User: How can a nanobody grip a site that mixes exposed strand backbone, greasy helix surfaces and scattered charges? The target is a PqqD family protein from Alphaproteobacteria.

Target sequence: MRGYTMDRFDPATLIASDPEVVGCTLGDGSALLNLRTNIYYSLNEVGSFVWNAVGEPVPFAHLVERVCTQFGAPAEVVESDLTHLVRKLDAAGLVQCTLQ

Starting nanobody: EVQLVESGGGLVQPGGSLRLSCAASGRGFRFNDHAWYRQAPGKGRELVAGIDFRGRTNYADSVKGRFTISRDNAKNTLYLQMNSLRPEDTAVYYCAAAEGVSFHRDPSGEGLWDYWGQGTLVTVSS

Modelled complex:
């Protein structure tokens, strides 16, 4: 049984979009469809930015840095919010998280 | 996980003012979108005002010019300033939050919000 078992988002954890998820831009956000579950999701602007950034595998630490730069927020706030966002994406089967 | 607790409801005269607060606890406030909804007796829940993580706002036509939504990211608190209150504004007011990814199952729009408060009653009595 798969739970939310990640190694506490080690800075080197690679995050990548799941190949069975299709997406499109919708305003300044995105709409995603998980083809395995047929569940539809909306992403706000931050969610969309993260989704686009993980189109190729990216370390969690780099994702934090990119969001800090894009939205002008302190790293500790971004890390906290991104941990929650990425866990939600992972729970929905939208991303894959791999500890190196 | 976000928990939302509304406060500031009460009895007020027509033409009066109230400020509602919604304290958000837990992680993930800064990049969340927020809204106030209300539900009058015998009616469905309706959007009153929304505010996104950048602070951009939108309002129901019925409250535009009278209500102001705002957020204080340092205090993890959402506000609704309600001025020029009318008897028609009587309702239970709910705050809501959506993380950067929202679950959709139907077109109702309420499925966009991940977390809801328990509500605070506002009564505008003539």
């Amino acid at each position: 049984m798969r739970g939310y078992t990640m190694d506490r988002f080690d800075p080197a954890t690679l995050i990548a979009s799941d190949p069975e998820v299709v997406g499109c831009t919708l305003g300044d956000g995105s709409a995603l469809l998980n083809l395995r579950t047929n569940i539809y999701y909306s992403l706000n602007e931050v969610g969309s930015f993260v989704w686009n950034a993980v189109g190729e595998p990216v370390p969690f630490a780099h994702l934090v840095e990119r969001v800090c730069t894009q939205f002008g927020a302190p790293a500790e706030v971004v890390e906290s919010d991104l941990t929650h966002l990425v866990r939600k994406l992972d729970a929905a089967g939208l991303v894959q998280c791999t500890l190196q | 996980e976000v928990q939302l607790v509304e406060s500031g409801g009460g009895l007020v005269q027509p033409g009066g003012s109230l400020r509602l607060s919604c304290a958000a606890s837990g992680r993930g406030f800064r990049f969340n979108d927020h809204a106030w909804y209300r539900q009058a007796p015998g009616k469905g829940r309706e959007l009153v005002a929304g505010i996104d993580f950048r602070g951009r706002t939108n309002y129901a036509d019925s409250v535009k010019g009278r209500f102001t939504i705002s957020r204080d990211n340092a205090k993890n608190t959402l506000y609704l300033q309600m001025n020029s209150l009318r008897p028609e504004d009587t309702a239970v007011y709910y705050c809501a939050a959506a993380e950067g990814v929202s679950f959709h199952r139907d077109p109702s729009g309420e499925g966009l919000w991940d977390y809801w408060g328990q509500g605070t009653l506002v009564t505008v009595s003539s």

Advisor: It has to replace the hydrogen bonds that polar groups make with water while covering the nonpolar surface. In the starting design, CDR3 pairs with the target strand around Tyr40 to Leu43, CDR1 lies against the helices, and CDR2 meets the region around the target's Glu45. Numbering is sequential along each chain, with no antibody scheme. All structures and binding effects here are model predictions, so experiments might show something different.

User: Does the S102T variant gain or lose affinity compared with the starting design?

Advisor: Neither; predicted affinity is conserved. Ser102 in CDR3 makes a backbone-to-backbone hydrogen bond with the target's Ser42, and threonine keeps it, presumably because that bond does not involve the side chain. The parent, meaning the best design so far, on which each trial builds, remains the starting design.

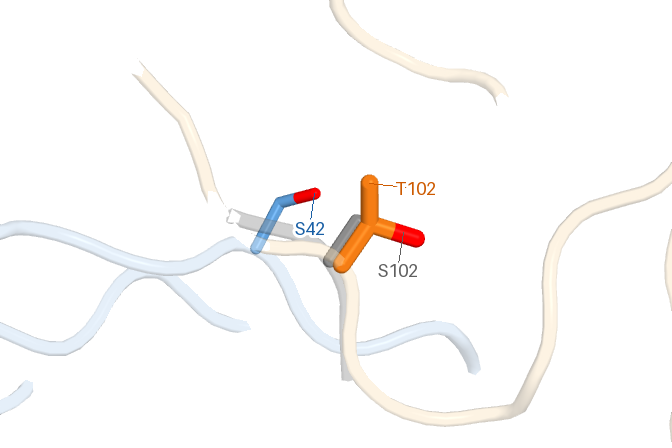
S102T beside the target's Ser42, with the old side chain gray, the new one orange and target residues blue. Here and below, any dashes link polar atoms that lie close in one sampled model; a bond that most other predictions lack is treated as absent in the text.

User: Will F29A and R30I together let the binder engage the target more strongly?

Advisor: No, about as strongly, by prediction. In CDR1, position 29 only grazes the target's Asp81 as either phenylalanine or alanine. Ile30, like Arg30, rests against the target's Val77 and hydrogen-bonds to Asp81 through its backbone. Neither edit is kept.

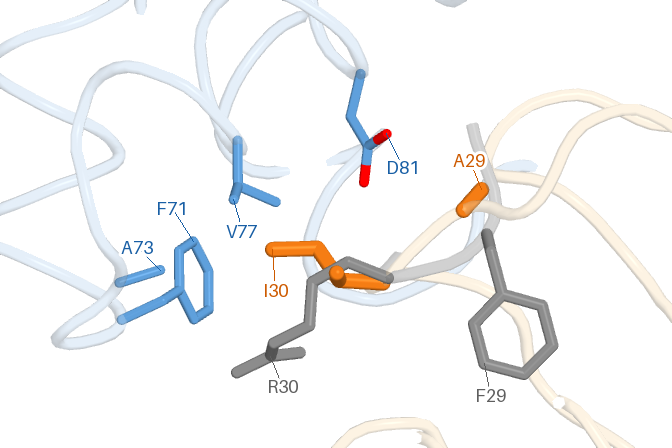
F29A and R30I with the target's Phe71, Ala73, Val77 and Asp81.

User: Does the nanobody bind better with F53R?

Advisor: No, it is predicted to bind worse. Phe53 in CDR2 lies against the target's Glu45, Val46 and Phe71, while the arginine variant cannot be placed reliably. A charged group may suit this partly greasy patch poorly, despite the nearby glutamate. The parent stays.

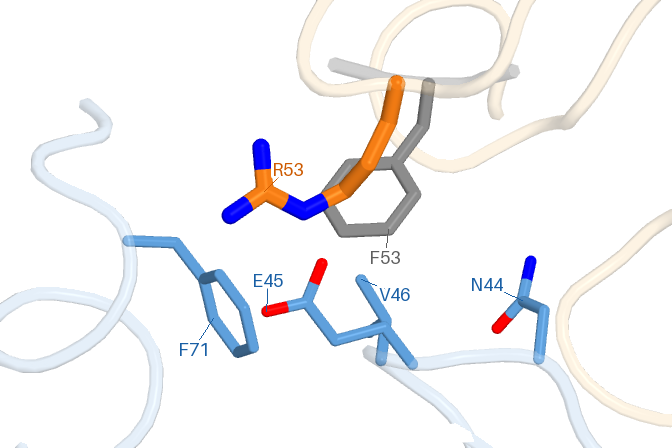
F53R with the target's Asn44, Glu45, Val46 and Phe71.

User: Does V101Q favour or disfavour binding?

Advisor: It disfavours binding in the predictions. Val101 in CDR3 nestles between the target's strand residues Tyr41 and Leu43 and helix residues Leu85, Lys88 and Leu89, with a backbone hydrogen bond to Lys88. The variant has no dependable pose. Glutamine is probably too polar or too long for this hydrophobic spot, and valine stays.

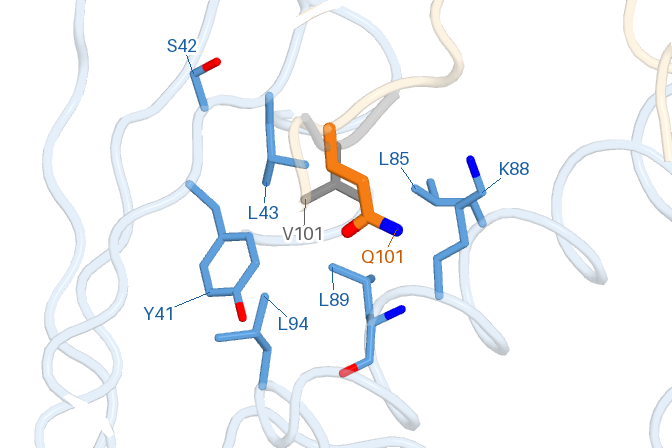
V101Q among the target's Tyr41, Leu43, Leu85, Lys88 and Leu89.

User: In what direction, if any, would F31N move binding?

Advisor: Sharply downward, as modelled. Phe31 in CDR1 contacts the target's Val46, Val67, Phe71, Val78 and Asp81, and its backbone hydrogen-bonds to Asn44. With asparagine, the binder's placement becomes uncertain. A small amide likely cannot fill the nonpolar space between these helices, and the edit is dropped.

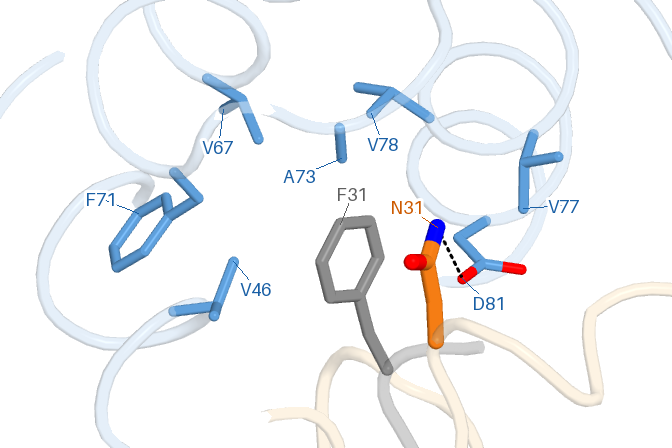
F31N among the target's Val46, Val67, Phe71, Val78 and Asp81.

User: Does the F31H variant gain or lose affinity relative to the parent?

Advisor: It loses a great deal of predicted affinity. No trustworthy arrangement replaces the contacts of Phe31. Histidine is aromatic but smaller and more polar, which suggests that a flat ring alone does not satisfy the target's cluster of valines. Phe31 stays.

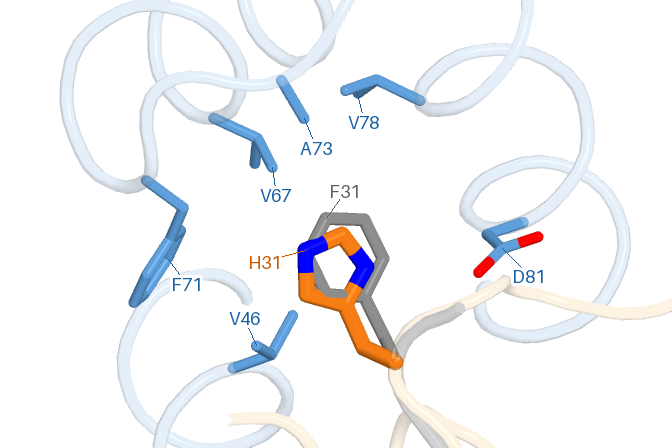
F31H laid onto the parent's pose, with the target's Val46, Val67, Phe71, Val78 and Asp81.

User: Will R30F make the binder engage more strongly?

Advisor: No, it is expected to engage about as strongly. Phe30 keeps the contact with the target's Val77 and adds Ala73, but the backbone hydrogen bond to Asp81 disappears. The gain and loss may offset each other, and the parent is unchanged.

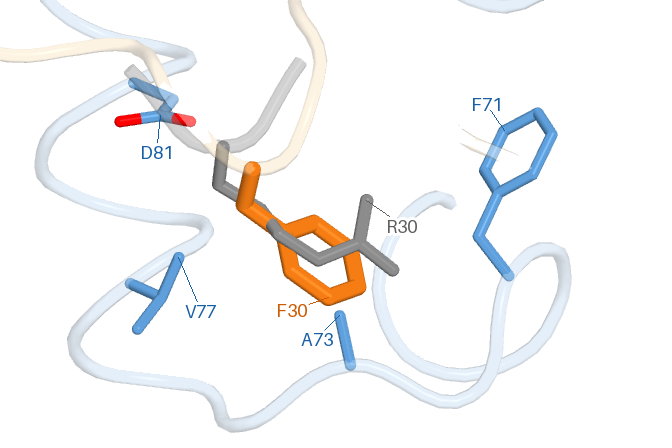
R30F with the target's Phe71, Ala73, Val77 and Asp81.

User: Is binding better with R54G and G100L together?

Advisor: No, computed binding is worse. Arg54 in CDR2 forms a salt bridge with the target's Glu45 and leans on Phe71, while Gly100 in CDR3 pairs with the backbone of the target's Asn44. The variant's pose is unresolved. Losing the salt bridge or crowding in a leucine could each hurt, but this trial cannot separate them. Both edits are dropped.

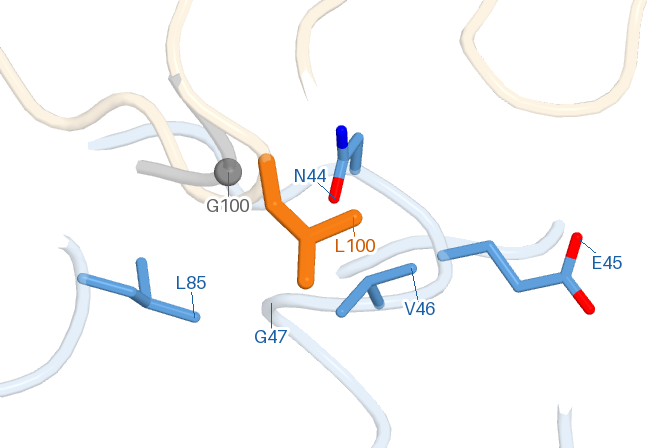
G100L laid onto the parent's pose, with the target's Asn44, Glu45, Val46, Gly47 and Leu85.

User: Comment on whether F53V favours or disfavours binding.

Advisor: It favours predicted binding. Where Phe53 touches the target's Glu45, Val46 and Phe71, Val53 touches only Val46. Elsewhere, the binder's Phe31 and Glu99 lose packing against the target's Phe71 and His84 respectively, and its Asp114 loses a salt bridge to Lys88. The binder's Asp52 also comes near the target's like-charged Asp28 and Glu45. These contacts do not explain the gain, though a compact nonpolar residue may fit more easily here. The F53V variant becomes the parent.

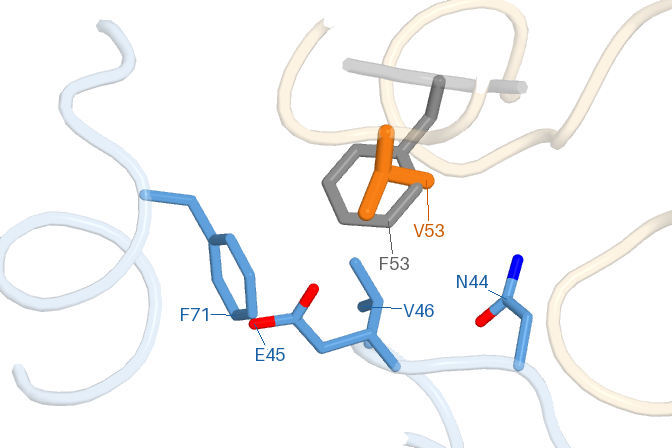
F53V with the target's Asn44, Glu45, Val46 and Phe71.

User: Which way, if any, would H104I move binding?

Advisor: Predicted binding stays put. In this parent, His104 of CDR3 pairs with the backbone of the target's Tyr40 and touches Ser42. Isoleucine keeps both interactions and adds packing against Tyr40 and Tyr41, without evident benefit. The edit is not carried forward from this trial.

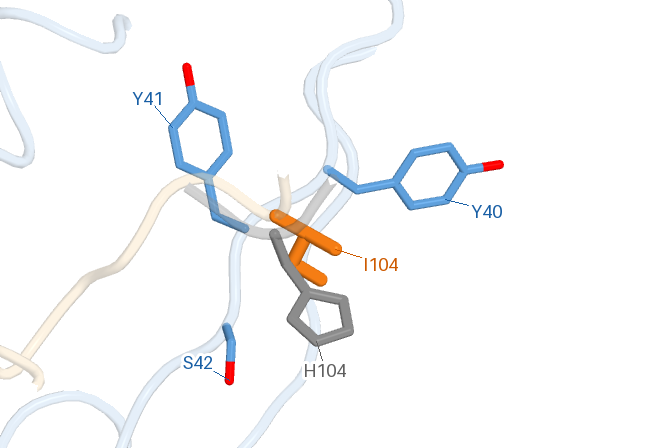
H104I with the target's Tyr40, Tyr41 and Ser42.

User: Does the A98S variant gain or lose affinity?

Advisor: Neither; modelled affinity holds steady. Position 98 in CDR3 only brushes the target's Asn44 with either residue, so the added hydroxyl seems to have little to act on. Ala98 stays.

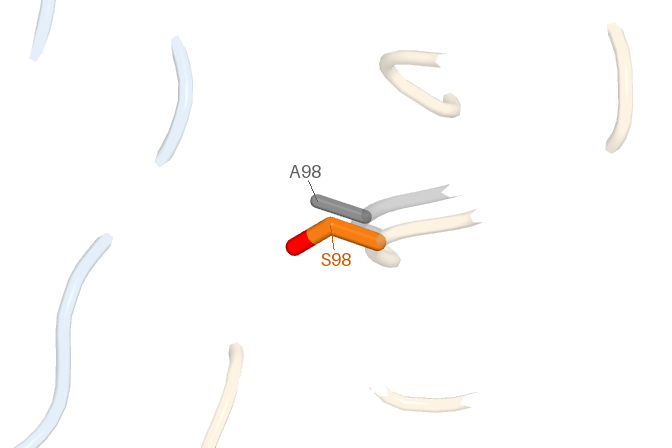
A98S, with no target residue close enough to be drawn.

User: Will S102T strengthen engagement on the parent carrying Val53?

Advisor: No, the predicted strength is about the same. Threonine again preserves the backbone pairing with the target's Ser42. The binder's Asp114 regains its salt bridge to the target's Lys88, apparently to little effect, and Ser102 stays.

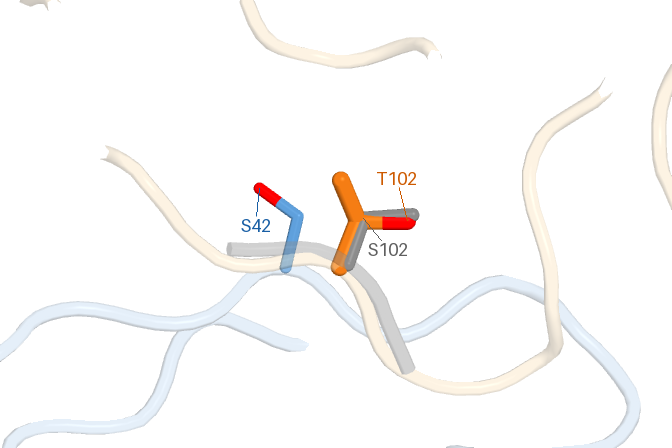
S102T beside the target's Ser42.

User: Does the nanobody bind better with R30K?

Advisor: No, worse, according to the prediction. Arg30 rests on the target's Ala73 in this parent, whereas lysine finds no lasting contact. The binder's Glu99 also stops packing against the target's Lys88. Since isoleucine and phenylalanine are tolerated in the earlier parent, keeping contact may matter more here than positive charge. Arg30 stays.

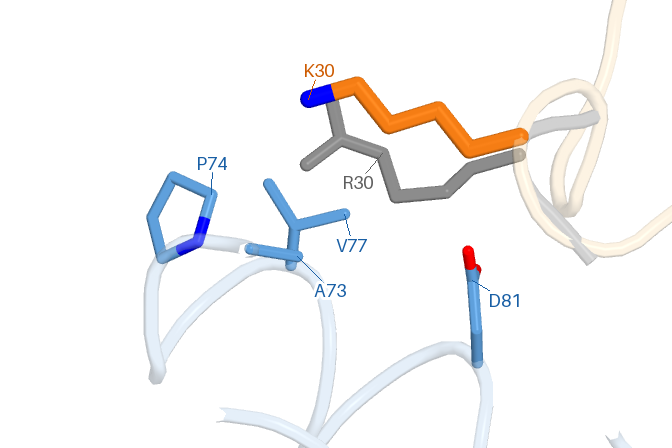
R30K with the target's Ala73, Pro74, Val77 and Asp81.

User: Is F31V favourable or unfavourable for binding?

Advisor: It is predicted to be strongly unfavourable. The parent's Phe31 reaches the target's Val46, Val67, Val78 and Asp81, and the valine variant has no convincing placement. Taken with asparagine and histidine, this suggests that the position needs both bulk and hydrophobicity. The edit is dropped.

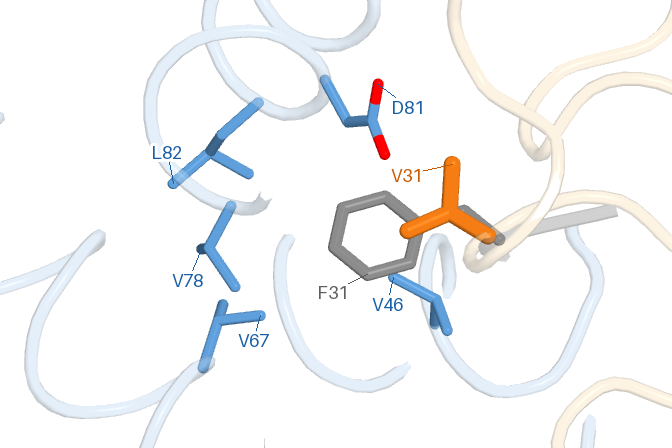
F31V among the target's Val46, Val67, Val78, Asp81 and Leu82.

User: In what direction, if any, would F103P shift binding?

Advisor: Upward, as computed. Phe103 in CDR3 touches the target's Ile39 and Tyr41, while proline touches only Tyr41. The binder's Asp52 also no longer sits close to the target's Asp28. Proline restricts the backbone, so it may hold CDR3 in a shape suited to the target strand, and reduced repulsion could contribute. F103P joins F53V in the parent.

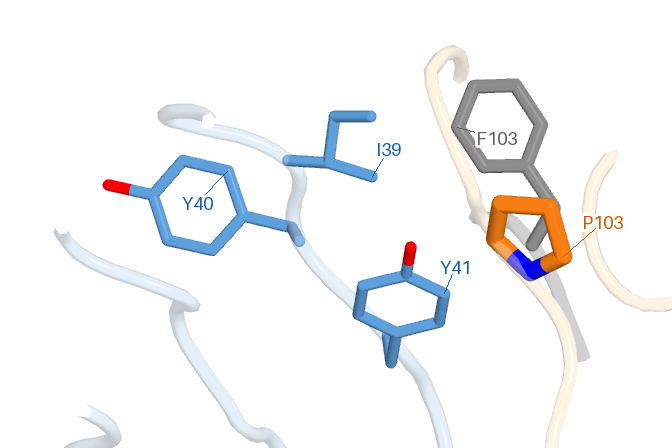
F103P with the target's Ile39, Tyr40 and Tyr41.

User: Does a variant with G100P and H104I gain or lose affinity?

Advisor: It gains predicted affinity. Pro100 retains glycine's backbone hydrogen bond with the target's Asn44 and adds packing against Asn44 and Leu85. His104 in this parent only pairs with the backbone of the target's Tyr40, whereas Ile104 also lies along Tyr40, Tyr41 and Ser42.

Elsewhere, the binder's Arg54 gains a hydrogen bond to the backbone of the target's Gln70, and its Asp52 is again near Asp28. The binder's Arg30, Phe31 and Glu99 lose packing against the target's Val77, Leu82 and Lys88 respectively. H104I alone is neutral in an earlier parent, which hints at a role for proline's rigidity and packing, but no trial isolates G100P. The gain belongs to the pair, and both enter the parent.

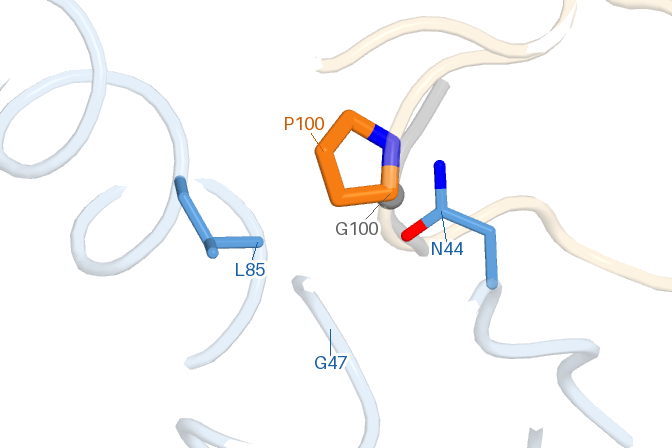
G100P with the target's Asn44, Gly47 and Leu85.

User: Will R56T let the binder hold the target more strongly?

Advisor: No, about as strongly in the model. Arg56 in CDR2 forms salt bridges with the target's Asp28 and Glu45, while threonine makes no persistent contact. The binder's Asp52 is no longer near Asp28, so less repulsion may compensate for the lost attraction. Arg56 stays.

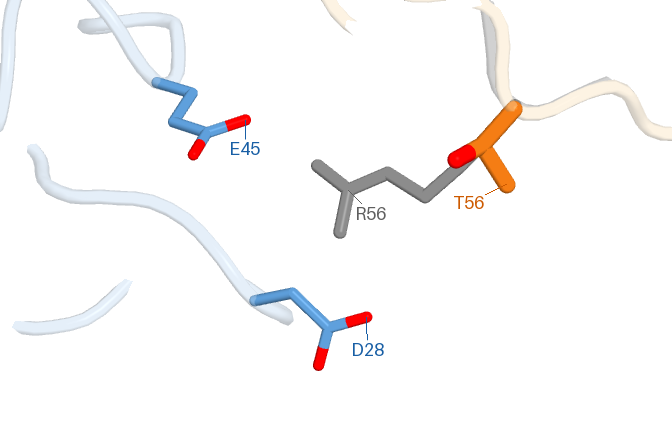
R56T with the target's Asp28 and Glu45.

User: Which design is best overall?

Advisor: The one carrying F53V, G100P, F103P and H104I. Its predicted binding is far better than the starting design's, and its interface is modelled with confidence.

Final sequence: EVQLVESGGGLVQPGGSLRLSCAASGRGFRFNDHAWYRQAPGKGRELVAGIDVRGRTNYADSVKGRFTISRDNAKNTLYLQMNSLRPEDTAVYYCAAAEPVSPIRDPSGEGLWDYWGQGTLVTVSS

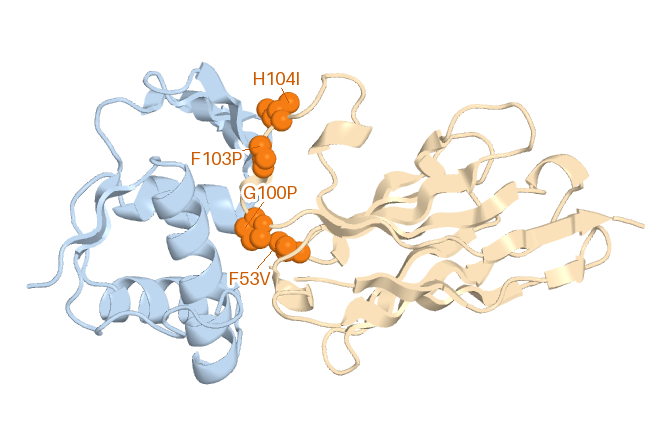
The whole final complex, with the target pale blue, the binder pale orange and side chains that differ from the start as orange spheres.

User: What does this target want from a binder?

Advisor: The predictions favour a large hydrophobic ring at binder position 31, among the target's helix valines, and a compact nonpolar side chain at 101, between strand and helix. They also favour CDR3 backbone pairing through positions 100, 102 and 104, with proline at 103 and the combination of Pro100 and Ile104. At 53, valine does better than phenylalanine.

Charge is a less reliable guide. The best design keeps salt bridges from Arg54 to the target's Glu45 and from Glu99 to the target's Lys88, but neither is tested alone, and those of Arg56 appear dispensable. Binder positions 29, 98 and 102 tolerate the edits tried.

The predictions argue against lysine at 30, arginine at 53, glutamine at 101 and the pairing of R54G with G100L, and most strongly against a smaller or more polar replacement for Phe31.